# Mutating a helical minibinder against a Streptomyces acyl carrier protein

The most distinctive residue at this site is the serine of the Asp-Ser-Leu motif, where acyl carrier proteins normally carry their phosphopantetheine arm. The target here was one such protein from an unclassified Streptomyces, possibly a single domain of something larger, and the binder was a 63-residue miniprotein. Nothing was measured: all structures and binding effects are computational predictions.

Target: MTQSGWPDAFERIVRAHATALTDEDALEPQAALFDLGLDSLGMISLLVDVEVEFGVTLPQDALGAETFATPERLWNAVGAASHGE

Starting binder: SPRLREKLIRELSRLVLKELRPELKRIAAEFKADPKYGGEEWVFPFLPEARSIIRQRAAEKLQ

Folding the sequences together gives this model.
Amino acid sequence: MTQSGWPDAFERIVRAHATALTDEDALEPQAALFDLGLDSLGMISLLVDVEVEFGVTLPQDALGAETFATPERLWNAVGAASHGE
Amino acid sequence: SPRLREKLIRELSRLVLKELRPELKRIAAEFKADPKYGGEEWVFPFLPEARSIIRQRAAEKLQ
Repeated sequence: MTQSGWPDAFERIVRAHATALTDEDALEPQAALFDLGLDSLGMISLLVDVEVEFGVTLPQDALGAETFATPERLWNAVGAASHGE
Repeated sequence: SPRLREKLIRELSRLVLKELRPELKRIAAEFKADPKYGGEEWVFPFLPEARSIIRQRAAEKLQ
């Protein structure tokens, strides 16, 4: 369980694509993912990985810059997709 | 079953992404170099299509 309220699996996935984030750095809920080193390919990979890991399909209106701006926004979208089907 | 098939397609999407990585890197560099597309943000309008292509290719691996 992480301090930020998301599962360890989510943190592992985001850290795998956040190339500017070191093991000593906390993954802050409001950190800009682009500032953590995610590029365009990283965003595609991140989408695939979270959908596989959590068994969800994010709705098309969630596939935008706002959802992928921060870890918190992405996790909220994953949670919403899990509960909304 | 439809649920198992969907799960397998999702799992195979990681493999498809790995296979497509060189082409995706080439495409990303082309968009990044084009001032019309705003650097790295070009990806978001295309995420639905990218996901669809990846999942379609994953489904083809089941056949």

In the starting model, the binder's helix 1 ran past target Leu41, Val48 and Val52. Its helix 2 covered the motif serine, Ser40, and a hydrophobic patch including target Phe34, Met43, Ile44 and Phe68. A script chose the mutations, and each round was compared with the template, meaning the best design so far.

## Round 1: E49K

E49K, in helix 2, gave a predicted gain and became the template. Neither glutamate nor lysine made steady contact with the target, although binder Glu6 and Arg10 picked up hydrogen bonds to target Thr57 and Gly55. The target is acidic, so the charge reversal may have eased long-range repulsion.

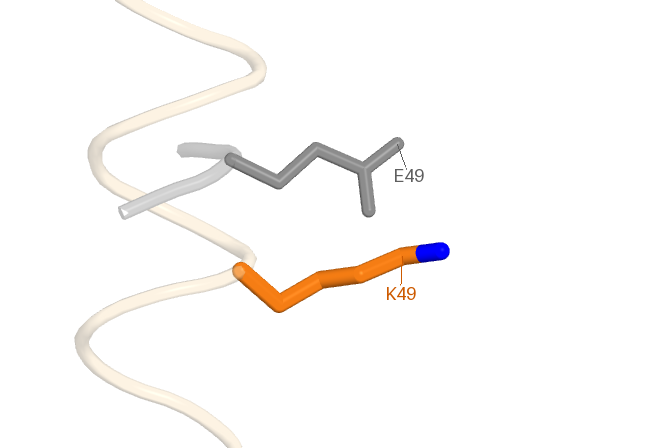
E49K with no target residue near enough to draw; close-ups show old side chains in gray, new ones in orange and target residues in blue. The close-ups each come from a single predicted structure, whose polar contacts are dashed; the text follows the consensus of the predictions, so the two can differ.

## Round 2: E40W

E40W, also in helix 2, scored level with the template and was not kept. Glutamate had rested against target Phe34, while tryptophan also reached Leu38, Asp39 and Met43. Covering more surface brought no predicted benefit.

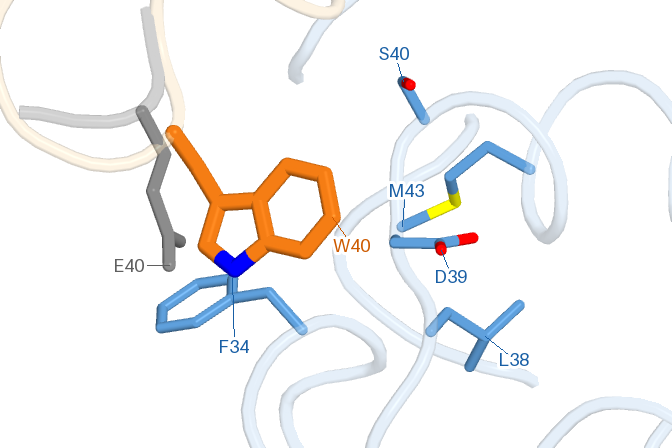
E40W with target Phe34, Leu38, Asp39, Ser40 and Met43.

## Round 3: A50F

A50F made no appreciable predicted difference, so alanine stayed. Both side chains leaned from helix 2 onto target Ile44, and the ring found no additional partner.

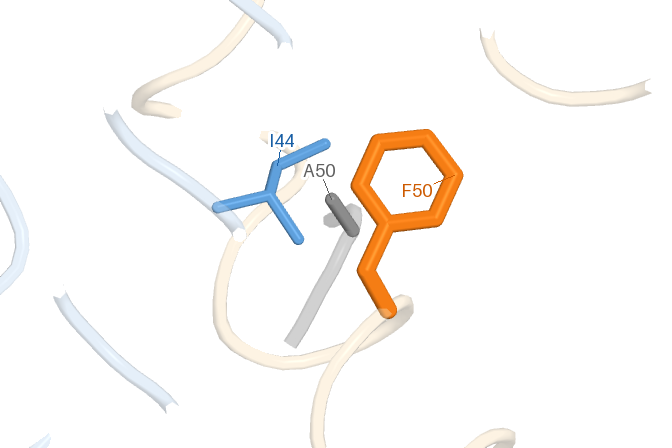
A50F beside target Ile44.

## Round 4: F46N

F46N brought a large predicted loss. The helix 2 phenylalanine had lain against target Ser40, whereas asparagine had no lasting contact. A small amide probably could not replace the broad, nonpolar cover that the ring provided.

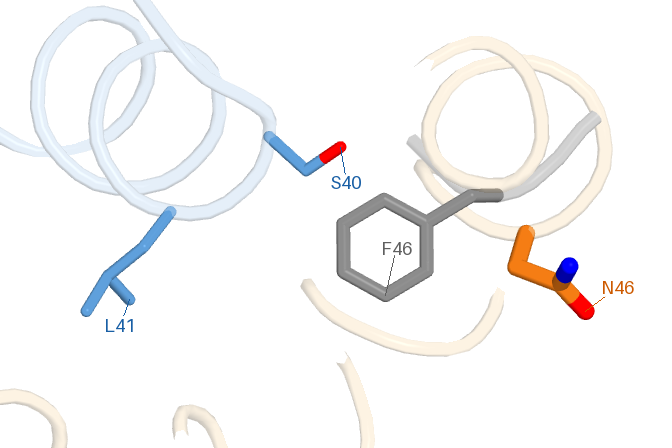
F46N near target Ser40 and Leu41.

## Round 5: R10Y

R10Y scored below the template. From helix 1, arginine had stretched along target Glu51, Gly55 and Val56, hydrogen bonding to Thr57 and the Gly55 backbone. Tyrosine kept a bond to Thr57 and touched Val52, but gave up the rest. A flexible, positive hydrogen bond donor seems better suited to this loop and its acidic neighbour.

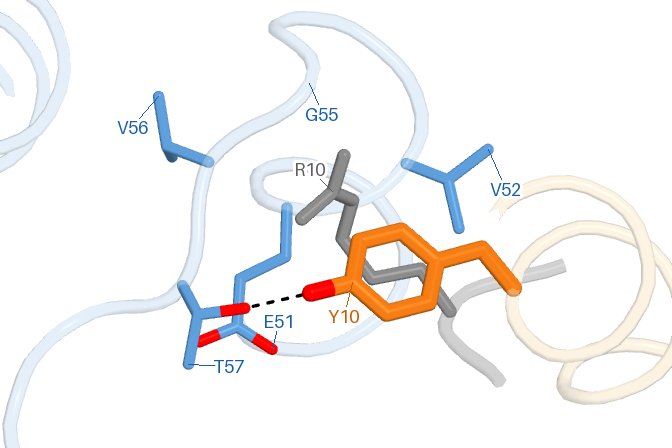
R10Y with target Glu51, Val52, Gly55, Val56 and Thr57.

## Round 6: E40M

With E40M, the prediction was essentially unchanged, and the template stood. Methionine met target Phe34 just as glutamate had. As with tryptophan, a more hydrophobic side chain offered no evident advantage.

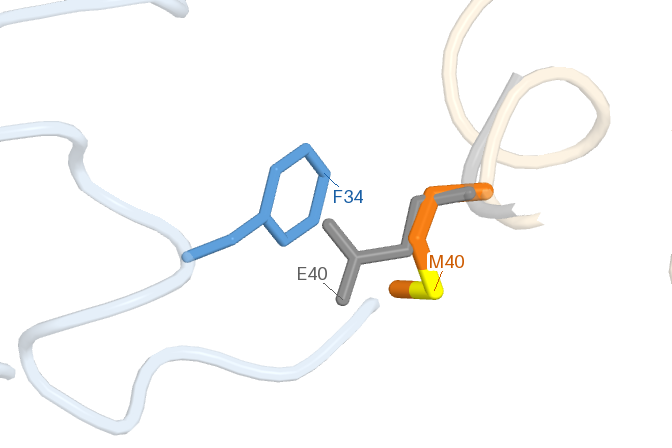
E40M beside target Phe34.

## Round 7: F46D and A50V

Together, the helix 2 mutations F46D and A50V produced a predicted loss. Aspartate dropped the contact with target Ser40, while valine preserved alanine's contact with Ile44. Round 4 makes the missing ring a reasonable suspect, but neither mutation was tried alone.

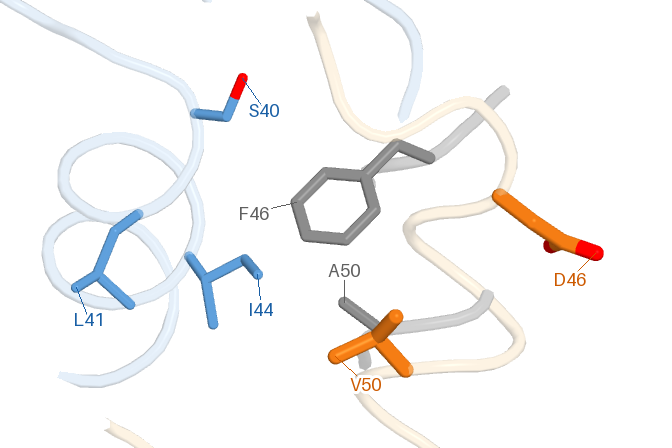
F46D and A50V with target Ser40, Leu41 and Ile44.

## Round 8: R21W

R21W, in helix 1, came in below the template. Arginine had touched target Leu41, and tryptophan added Ile44. Meanwhile, binder Phe46 moved from target Ser40 to Leu41, and binder Val43 lost target Phe34. The bulky ring may have disturbed the seating of helix 2, and it also removed a positive charge.

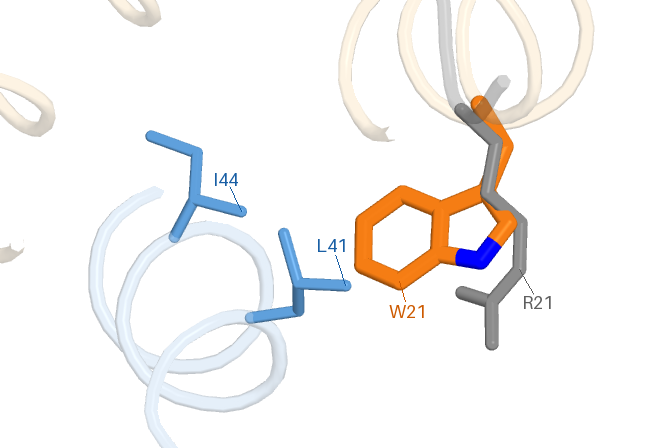
R21W with target Leu41 and Ile44.

## Round 9: S13E

The result for S13E was a predicted loss. This helix 1 serine only grazed target Val48, and glutamate grazed Val52 as well. Binder Arg10 also rearranged its hydrogen bonds. A carboxylate was plausibly a poor match for nonpolar residues flanked by target Asp49 and Glu51.

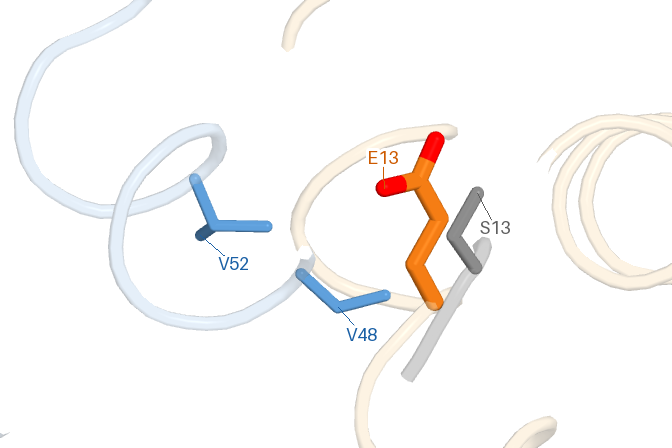
S13E near target Val48 and Val52.

## Round 10: L24A and L47Y

L24A in helix 1, combined with L47Y in helix 2, scored far below the template. Binder Leu24 had only brushed target Leu41, but binder Leu47 had nestled among target Met43, Ile44 and Phe68. The mutant could not be placed reliably, so its contacts are unknown. Tyrosine may have been too large or polar for that patch, though L24A could also have contributed.

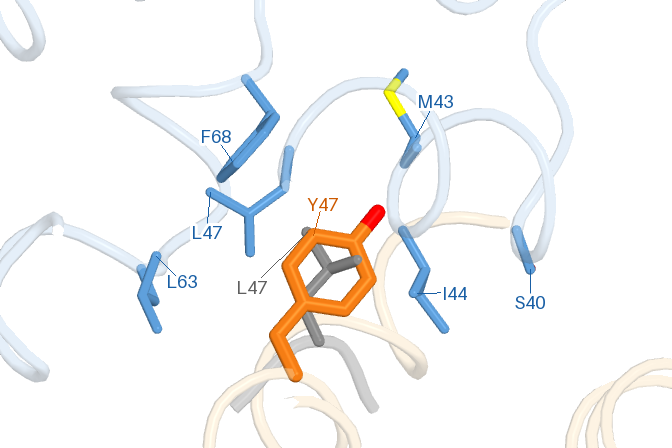
L47Y with target Ser40, Met43, Ile44, Leu47, Leu63 and Phe68.

## Round 11: L17Q

L17Q led to a predicted loss. The helix 1 leucine had sat against target Ser45, and glutamine kept that contact while adding a hydrogen bond to it. Holding a polar amide near target Ile44 and Val48 may have cost more in lost hydration than the bond repaid.

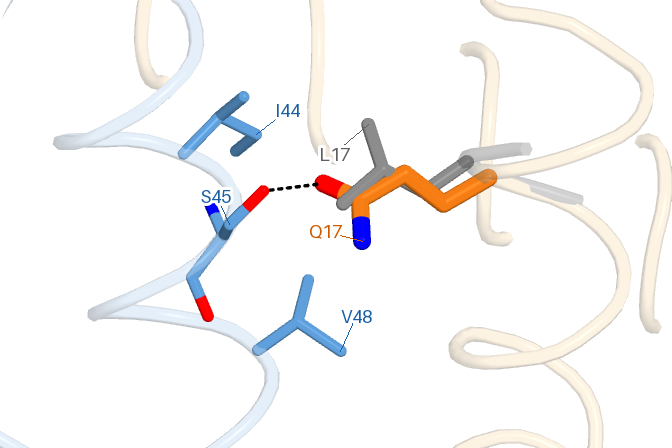
L17Q with target Ile44, Ser45 and Val48.

## Round 12: A50M

A50M scored lower than the template. Methionine touched target Ile44, as alanine had, while binder Val43 lost target Phe34. The contacts give no clear explanation, and size alone cannot, since phenylalanine was tolerated here.

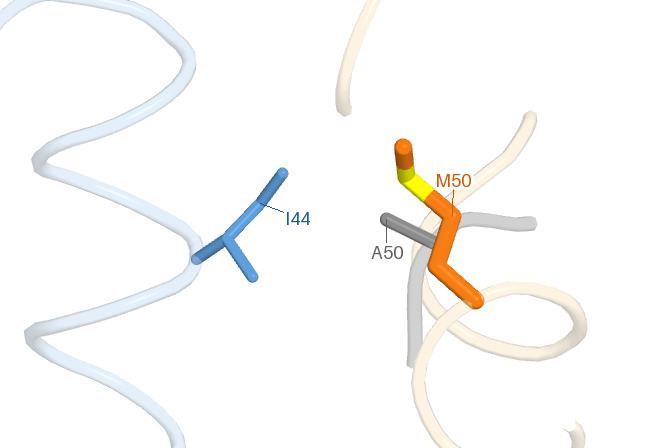
A50M beside target Ile44.

## Round 13: L47S

A large predicted loss followed L47S. Binder Leu47 had engaged target Met43, Ile44 and Phe68, whereas serine touched only Leu63. Nearby, binder Phe44 lost target Phe34 and Ala65. This single mutation suggests that leucine anchored helix 2 by filling a hydrophobic space that serine left open.

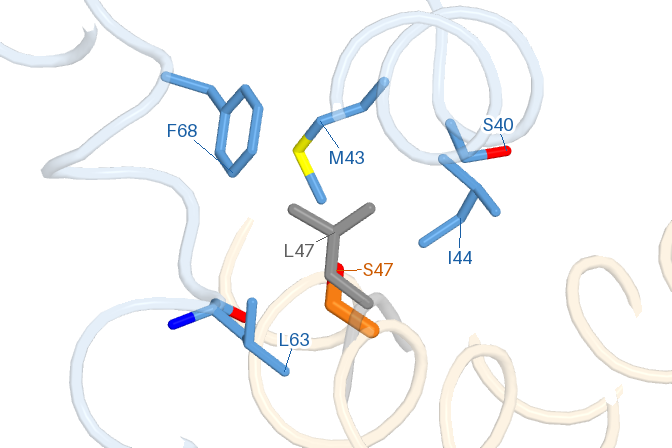
L47S with target Ser40, Met43, Ile44, Leu63 and Phe68.

## Round 14: R10D and I54L

The pair R10D and I54L fell far below the template. Aspartate lost arginine's hydrogen bonds to target Gly55 and Thr57 and merely skimmed Val52. In helix 2, leucine retained isoleucine's contact with target Ile44. A short, negative side chain near target Glu51 is the likelier cause, consistent with round 5, but the effects were not separated.

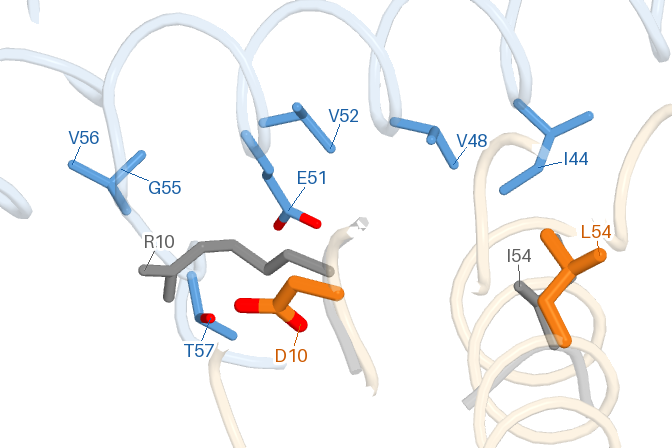
R10D and I54L with target Ile44, Val48, Glu51, Val52, Gly55, Val56 and Thr57.

## Round 15: E40R

E40R scored above the template and replaced it, joining E49K. Arginine kept the contact with target Phe34, and binder Arg51 gained a hydrogen bond to target Gln60. Tryptophan and methionine had removed the negative charge without benefit, so adding a positive one near target Asp35 probably mattered.

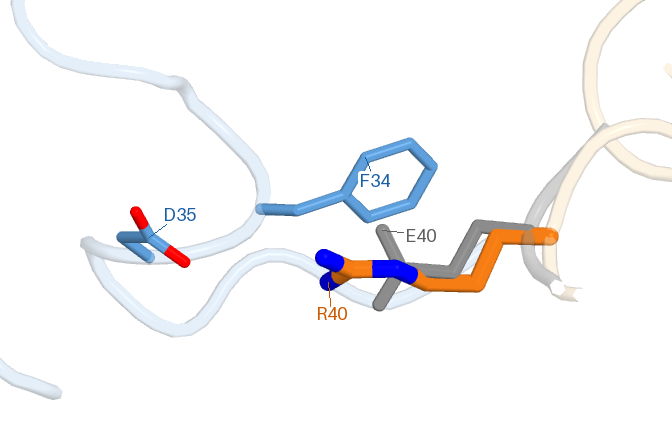
E40R with target Phe34 and Asp35.

## Round 16: R14K and R21K

R14K and R21K, both in helix 1, left the prediction about even and were not adopted. Binder Lys14 preserved the salt bridge to target Asp49 and the contact with Val52, adding Val48. Binder Lys21 still met target Leu41. A positive charge on a long stem apparently served as well in either form.

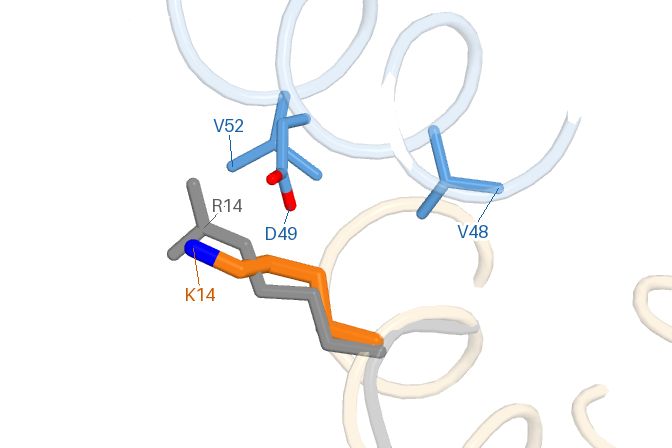
R14K with target Val48, Asp49 and Val52.

## Round 17: K25Y

K25Y roughly tied with the template, which stayed in place. Tyrosine retained this helix 1 lysine's contact with target Leu41 and hydrogen bonded to Asp39. The new bond may simply have offset the lost charge.

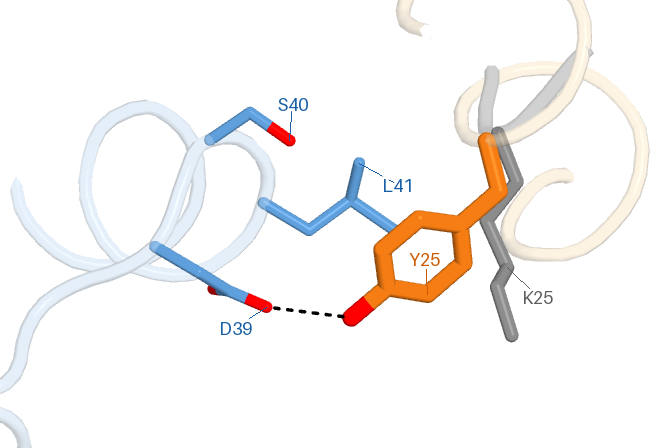
K25Y with target Asp39, Ser40 and Leu41.

## Round 18: W42A and R51H

W42A with R51H, both in helix 2, delivered a predicted gain, and both entered the template. Alanine gave up tryptophan's contact with target Ser40. Histidine lost arginine's contact with target Ile44 and its bond to the Leu58 backbone, but stayed against Leu47 and Leu63. It kept a hydrogen bond to target Gln60 and replaced the Glu51 salt bridge with a hydrogen bond.

Binder Val43 and Phe46 also gained contacts with target Met43 and Ile44, respectively. Smaller side chains may have let the helix settle better, but neither mutation can be credited alone.

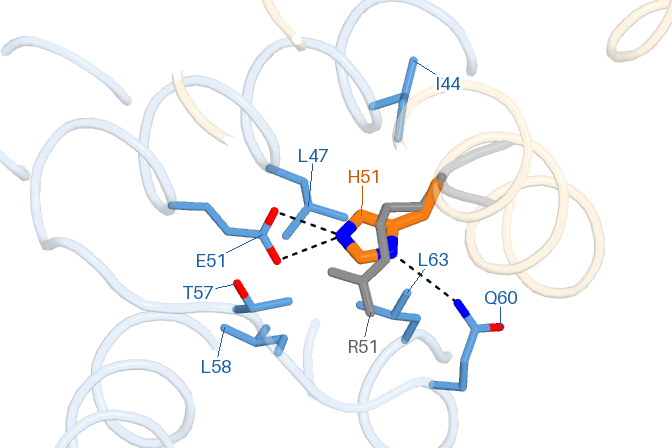
R51H with target Ile44, Leu47, Glu51, Thr57, Leu58, Gln60 and Leu63.

## Round 19: L17A

L17A was neutral in the prediction and was not carried forward. Leucine had touched target Ser45 and Val48, while alanine had no steady partner. Those contacts seemed dispensable, so the earlier loss with glutamine more likely reflected its polarity than the absence of leucine.

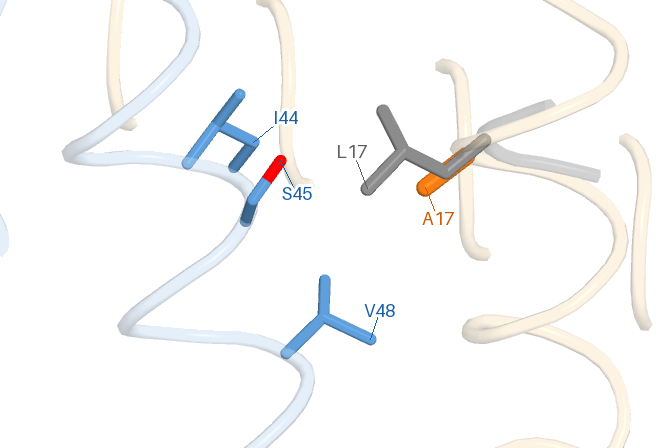
L17A near target Ile44, Ser45 and Val48.

## The resulting design

The best design came from round 18 and carried E40R, W42A, E49K and R51H. It scored far above the starting binder, with a confidently modelled interface in which binder Arg40 formed a salt bridge with target Asp35.

Final binder: SPRLREKLIRELSRLVLKELRPELKRIAAEFKADPKYGGREAVFPFLPKAHSIIRQRAAEKLQ

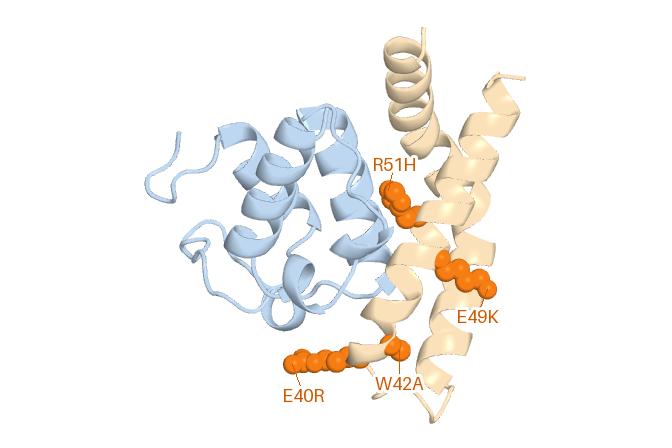
The final complex, with the target in pale blue, the binder in pale orange and side chains that differ from the start as orange spheres.

## What this target wants from a binder

The predictions favor a hydrophobic centre on helix 2. That means leucine at binder position 47, against target Met43, Ile44 and Phe68, and phenylalanine at 46, over target Ser40 and Ile44. Binder Val43 and Phe44 extended this surface to target Phe34, though neither was mutated.

Around that centre, the models favor positive side chains: binder Arg10 at the target's Gly55 to Thr57 loop, Arg40 by target Asp35, arginine or lysine at 14 facing target Asp49, and lysine over glutamate at 49. Binder His51, bonding to target Glu51 and Gln60, is supported only in combination with Ala42.

The predictions argue against small polar residues at binder positions 46 and 47, acids on helix 1's binding face, glutamine at 17, tryptophan at 21 and methionine at 50. Extra bulk or an added hydrogen bond was not enough by itself to improve predicted binding.